# Designing a minibinder for a bacterial Hpt domain protein

Target, a bacterial Hpt domain protein: MESLEGQEAGNVARPARLEELEAQFDRDMAKELVSAYLEDTADVMEKMQESIFNRDGKSLKSHAHMLKGASRIVVAQELEGLCKEMEEYSLGANWLKAEALFEKLNRAFQELVEYLRQYLK

Starting binder: MEAEEERRRRIRKLLRLAEKLKEKVEEQGGNPEIVELLIEIIEILKVLENSDDEDDEEIADELRFFFRFILELYADYRFFSR

The predicted pose of the binder on its target:
């Protein structure tokens, strides 16, 4: 199962491609960037949820945009893509879609956070 | 008081990251415009580190967004240089 899927789905099994981060910035800097990611994003799920609850499109856009950029730096492609979708929903005032997307985005974020914490061990 | 301490801690962390990135750019012969942008961010962050002004958190948030933009430029530069 593992080797046959590497060509399509297997390459997205990891929440972040940290070997690419190390290639871009070296190992020491990569660890600092991961640590900063965890600190900078600690309350973003709460703030994003509040923005959706209040139907505050400007705030939702701002939080999704920040998380998208931070996720791109640590090469978290799935979460980056979900943040792009959330940004689009905030602009279009698609609140039902934003609520549904938030559940998937939050799960992806929690999986990424756990992965990054293991990396820093 | 607690919020102010967290702001100062976050400012110090951003300052450390900016200084580390500046060193990496300089060591690898990177774009001198990126180095100049980092020098500006570092100078502002040093002022904020010693400040008690409540507006400093908003300024630090703007610098944090700008720093991520610089990180993306640096990463793109390394990609194209390969």
């Amino acid at each position: 199962m593992e080797s046959l899927e590497g060509q399509e789905a297997g390459n997205v099994a990891r929440p972040a491609r940290l070997e690419e981060l190390e290639a871009q910035f070296d190992r020491d800097m990569a660890k600092e960037l991961v640590s900063a990611y965890l600190e900078d994003t600690a309350d973003v799920m709460e703030k994003m949820q509040e923005s959706i609850f209040n139907r505050d499109g400007k705030s939702l856009k701002s939080h999704a945009h920040m998380l998208k950029g931070a996720s791109r730096i640590v090469v978290a492609q799935e979460l980056e893509g979900l943040c792009k979708e959330m940004e689009e929903y905030s602009l279009g005032a698609n609140w039902l879609k934003a609520e549904a997307l938030f559940e998937k985005l939050n799960r992806a974020f929690q999986e990424l956070v756990e992965y990054l914490r293991q990396y820093l061990k | 008081m607690e919020a102010e301490e967290e702001r100062r801690r976050r400012i110090r962390k951003l300052l450390r990251l900016a200084e580390k990135l500046k060193e990496k750019v300089e060591e690898q012969g990177g774009n001198p415009e990126i180095v100049e942008l980092l020098i500006e961010i570092i100078e502002i962050l040093k002022v904020l580190e010693n400040s008690d002004d409540e507006d400093d958190e908003e300024i630090a948030d703007e610098l944090r967004f700008f720093f991520r933009f610089i990180l993306e430029l640096y990463a793109d530069y390394r990609f194209f240089s390969r």

All structures and outcomes here come from computer predictions of how the two chains meet, not from measurements.

## Design 1

Q: The starting binder is the first parent sequence. Its R64 forms a salt bridge with target D40, and its E72 grazes target G69, R72 and I73. What do R64→K and E72→N do?

A: Predicted affinity falls, so neither edit is kept. The model cannot place this binder reliably, which leaves no contacts to explain the loss.

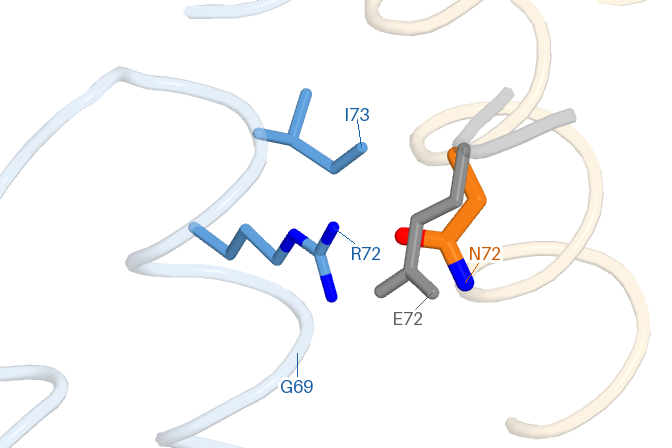
E72→N on the parent sequence's pose near target G69, R72 and I73, with the old side chain gray, the new orange and target residues blue. In every panel, a dashed line is a polar contact in that particular model; the description keeps to bonds found in a majority of the models.

## Design 2

Q: Binder E6 has no steady target contact, while A75 rests against target F25. How does a design with E6→R and A75→L fare?

A: It is predicted to bind more tightly and becomes the parent sequence. R6 finds no steady partner, while L75 lies against target R72 and I73. The larger hydrophobic side chain may fill this space better, though the edits are not tested separately.

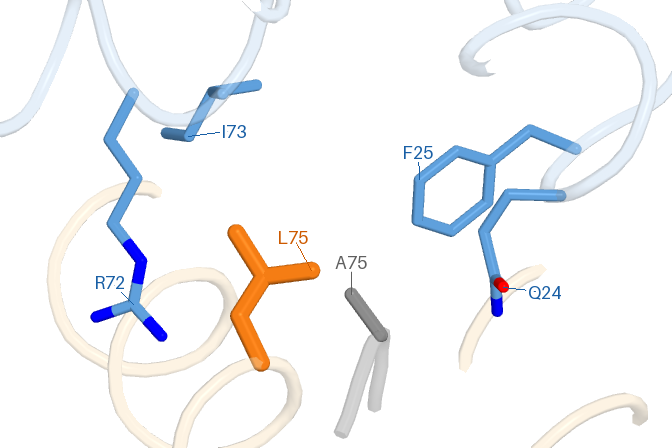
A75→L with target Q24, F25, R72 and I73.

## Design 3

Q: Binder K13 touches target E32, K20 meets target D26 and M29, R68 meets target D40, A70 and I73, and R78 hydrogen-bonds to target Q24. What follows from K13→H, K20→N, R68→N and R78→T?

A: Binding is less likely, by the model, and the parent sequence stays. H13 engages target E32, S35 and A36, but N20 keeps only target M29, N68 has no steady contact, and T78 merely brushes target Q24. Losing the salt bridges from positions 20 and 68 may outweigh the gains.

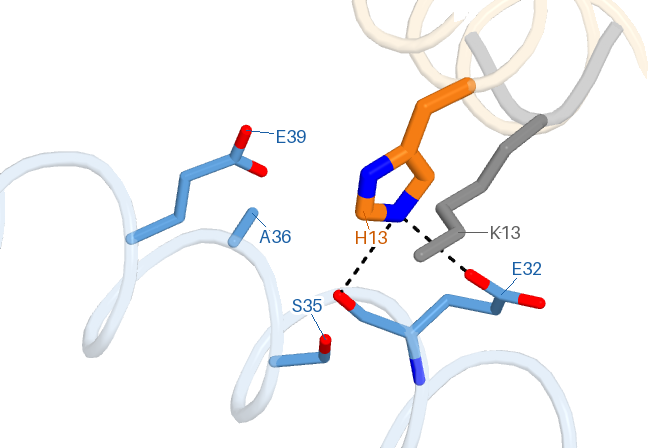
K13→H with target E32, S35, A36 and E39.

## Design 4

Q: Binder L21 lightly touches target F25 and M29, and L75 sits against target R72 and I73. What happens with L21→A and L75→P?

A: Predicted affinity falls sharply, and both edits are dropped. No dependable complex emerges. Proline may distort binder helix 3, and alanine offers less hydrophobic surface, so either could contribute.

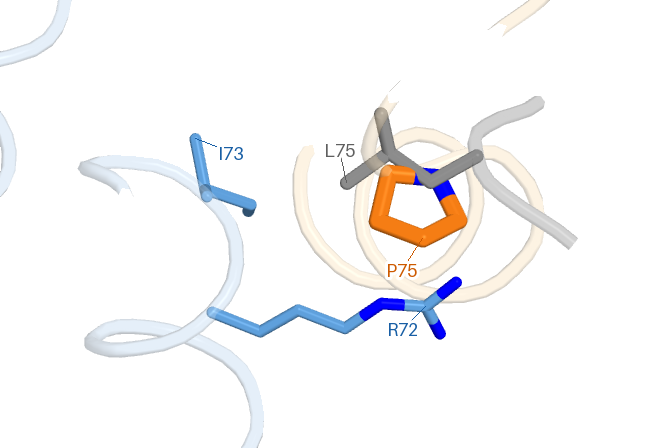
L75→P on the parent sequence's pose, with target R72 and I73.

## Design 5

Q: Binder R68, on helix 3, pairs with the charge of target D40 and touches target A70 and I73. What does R68→W do?

A: Predicted affinity rises greatly, making this the parent sequence. W68 nestles against target A36, Y37, A70 and I73 and hydrogen-bonds to D40, which also gains a salt bridge from binder R10. The broad ring probably suits this largely nonpolar patch, while its NH still offers the acid a partner.

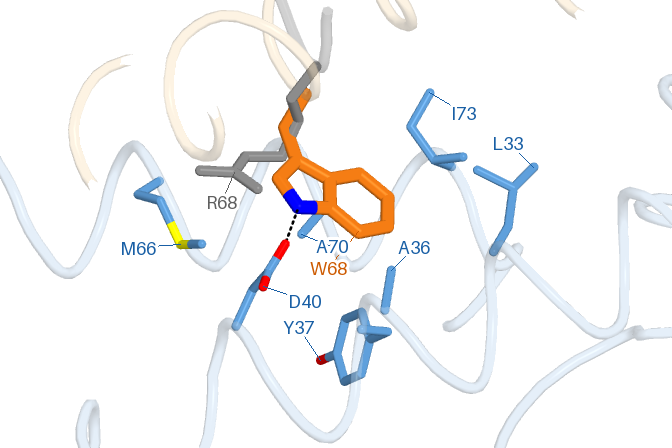
R68→W with target L33, A36, Y37, D40, M66, A70 and I73.

## Design 6

Q: Binder E72 now contacts target G69 and I73 and forms a salt bridge with target R72. How does E72→K fare?

A: The design is predicted to bind far more weakly, so E72 stays. K72 puts a positive charge beside target R72, probably turning attraction into repulsion.

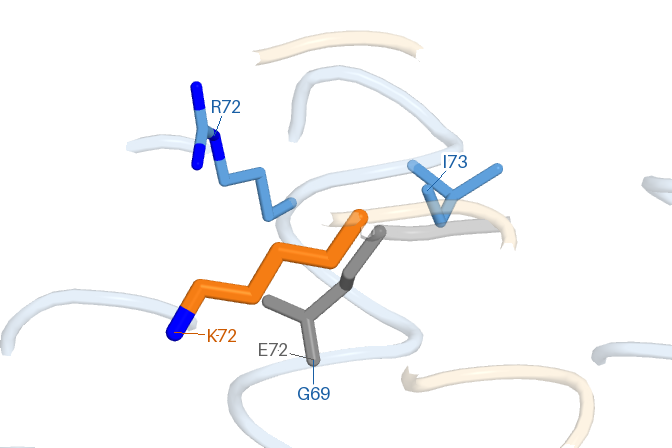
E72→K with target G69, R72 and I73.

## Design 7

Q: Binder L21, on helix 1, leans on target M29. What is the effect of L21→R?

A: By the model, binding becomes much less likely, and the edit is discarded. R21 makes no steady contact, and binder L17 and L71 both lose target L33. A charged side chain seems to unsettle this hydrophobic cluster.

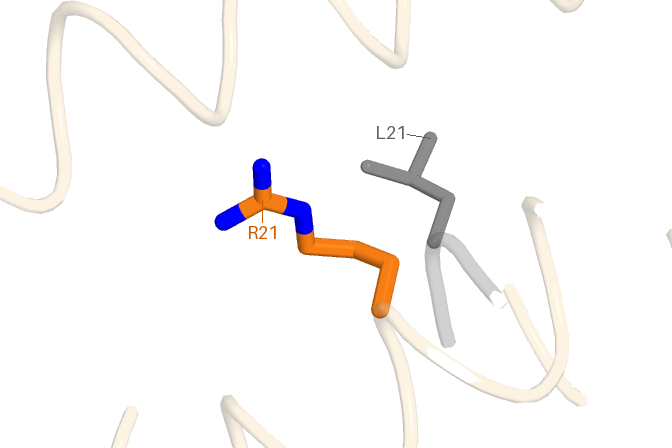
L21→R, with the old binder overlaid on the new pose and no target residue near enough to draw.

## Design 8

Q: Binder W68 touches target A36, Y37, A70 and I73 and hydrogen-bonds to target D40. What comes of W68→V?

A: Predicted affinity falls steeply, so W68 remains. The model finds no convincing placement. Valine is presumably too small to span the patch, and its side chain cannot hydrogen-bond.

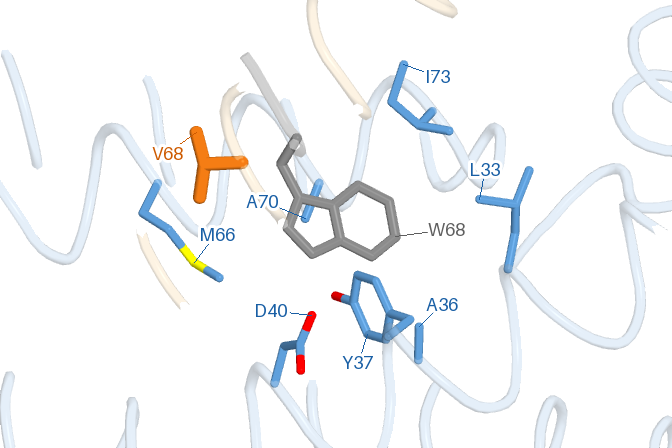
W68→V on the parent sequence's pose, with target residues including A36, Y37, D40, A70 and I73.

## Design 9

Q: Binder R10, on helix 1, forms salt bridges with target E39 and D40. What does R10→Y do?

A: Much weaker binding is predicted, and R10 is retained. Y10 touches and hydrogen-bonds to target D40 but loses E39. A neutral ring is probably a poor substitute for a positive charge beside these acids.

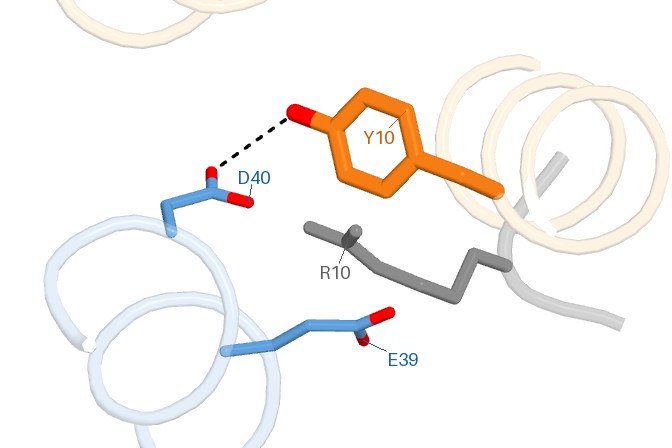
R10→Y with target E39 and D40.

## Design 10

Q: In the parent sequence, binder L75 now meets target Q24, F25 and I73. How does L75→V compare?

A: Predicted affinity is about the same, and the parent sequence keeps L75. V75 touches only target F25, which suggests that a somewhat smaller hydrophobic side chain suffices here.

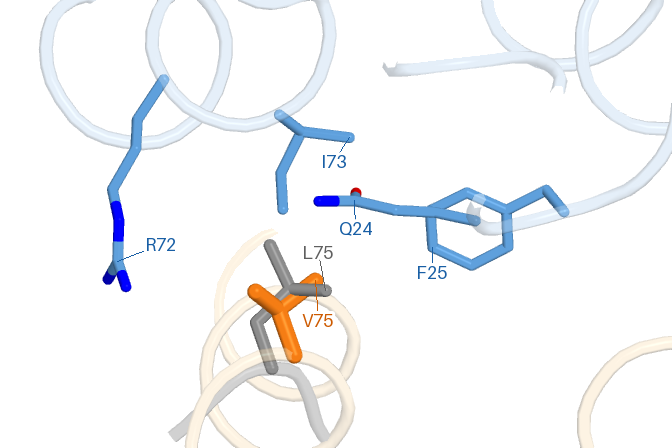
L75→V with target Q24, F25, R72 and I73.

## Design 11

Q: Binder L17 lies against target M29, E32 and L33, while Y77 has no steady target partner. What follows from L17→I and Y77→L?

A: This design is far less likely to bind, by the model, and is set aside. I17 keeps target E32 and L33 but loses M29, and L77 has no steady contact either. Isoleucine's branching may fit poorly, or Y77 may support the binder's fold; the contacts do not settle which.

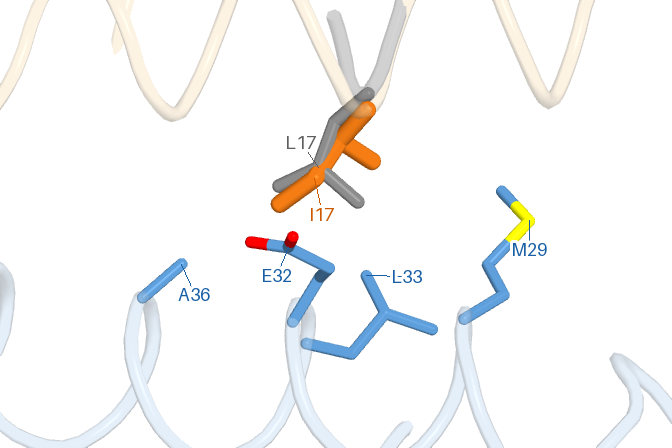
L17→I with target M29, E32, L33 and A36.

## Design 12

Q: Binder R10 pairs with target E39 and D40, K24 meets target Q24 and F25, F67 grazes target L33, and R78 hydrogen-bonds to target Q24. What do R10→K, K24→D, F67→I and R78→Q do?

A: Predicted affinity falls a long way, and none is kept. The binding arrangement is uncertain. Binder D24 might be repelled by nearby target D26, but no single edit can be blamed.

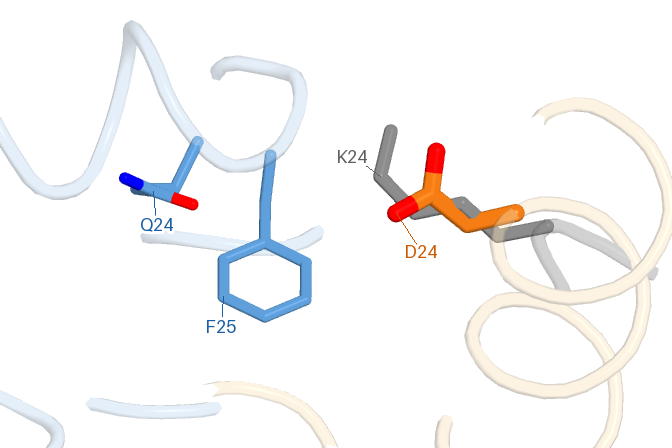
K24→D with target Q24 and F25.

## Design 13

Q: Binder R10 meets target E39 and D40, and binder K24, L71 and Y74 surround target F25, with L71 also reaching target L33 and I73. What happens with R10→Y, K24→Y, L71→K and Y74→V?

A: The model predicts far weaker binding, leaving the parent sequence unchanged. It offers no trustworthy complex. R10→Y is already costly alone, and placing lysine among hydrophobic residues plausibly adds to the loss.

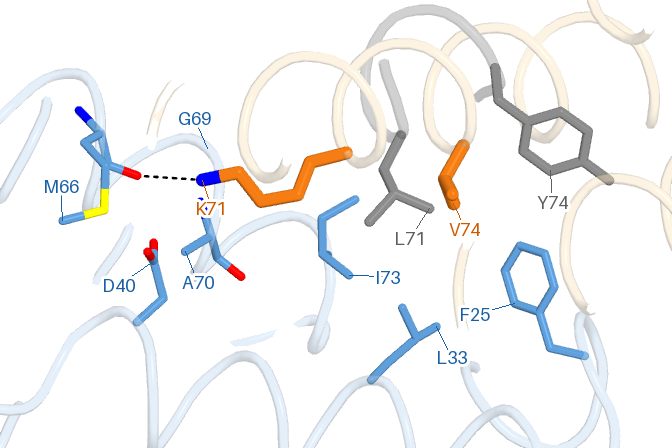
L71→K and Y74→V with target residues including F25, L33 and I73.

## Design 14

Q: Binder L71 sits among target F25, L33 and I73. What does L71→N do?

A: There is a large fall in predicted affinity, so L71 stays. N71 retains only target I73. The small polar amide probably cannot replace leucine on this oily surface.

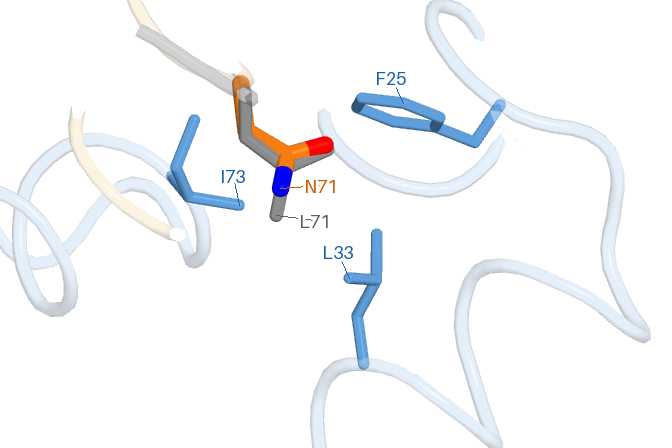
L71→N with target F25, L33 and I73.

## Design 15

Q: Binder M1 and I34 lack steady target contacts, K24 touches target F25 and the backbone of Q24, and R64 rests on target D40. How do M1→S, K24→R, I34→L and R64→A fare?

A: Predicted affinity rises, and all four enter the parent sequence. R24 lies against target F25, hydrogen-bonds to its backbone and forms a salt bridge with target D26. A64 still touches target D40, while S1 and L34 have no steady partners. The new salt bridge is a plausible cause, though it is not isolated.

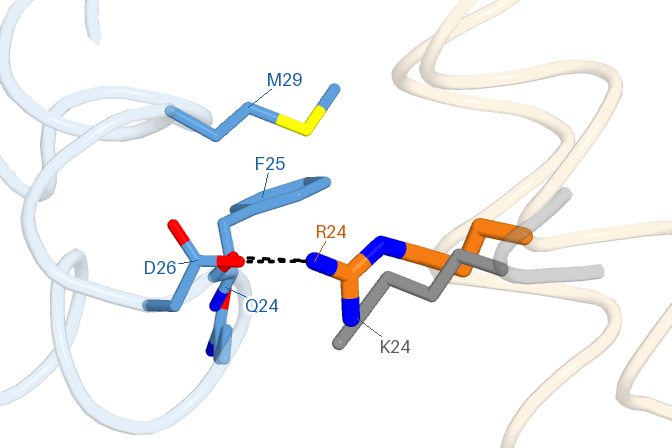
K24→R with target Q24, F25, D26 and M29.

## Design 16

Q: Binder E72 touches target G69 and pairs with target R72. What does E72→K do in this parent sequence?

A: Binding is again predicted to be far weaker, and the edit is rejected. K72 touches target R72, but their like charges probably repel, as in design 6.

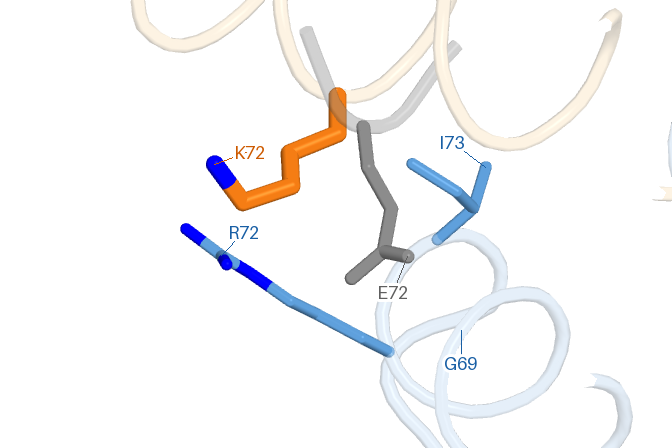
E72→K beside target G69, R72 and I73.

## The resulting binder

Design 15 is the best overall and is predicted to bind far more tightly than the start. It carries M1→S, E6→R, K24→R, I34→L, R64→A, R68→W and A75→L.

Final sequence: SEAEERRRRRIRKLLRLAEKLKERVEEQGGNPELVELLIEIIEILKVLENSDDEDDEEIADELAFFFWFILELYLDYRFFSR

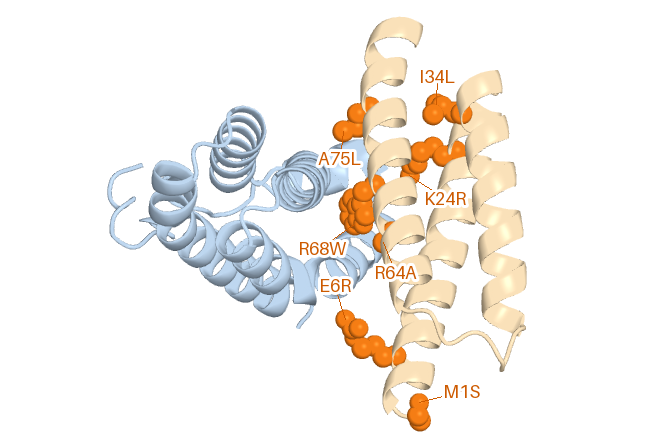
The final complex, with the target pale blue, the binder pale orange and side chains that differ from the start as orange spheres.

## What this target wants

The predictions favor a hydrophobic center on binder helix 3. Tryptophan at 68, the clearest single gain, covers target L33, A36, Y37, A70 and I73 while hydrogen-bonding to D40. Leucine at 71 fits against target F25, L33 and I73, and position 75 accepts leucine or valine. On helix 1, binder L17 and L21 extend the nonpolar contact to target M29.

Around this center, the predictions favor complementary charges: arginine at 10 for target E39 and D40, glutamate at 72 for target R72 and, less certainly, arginine at 24 for target D26.

They disfavor lysine at binder position 72, tyrosine at 10, valine at 68, arginine at 21 and asparagine at 71. Proline at 75, aspartate at 24 and isoleucine at 17 also look risky, although each appears only alongside other edits.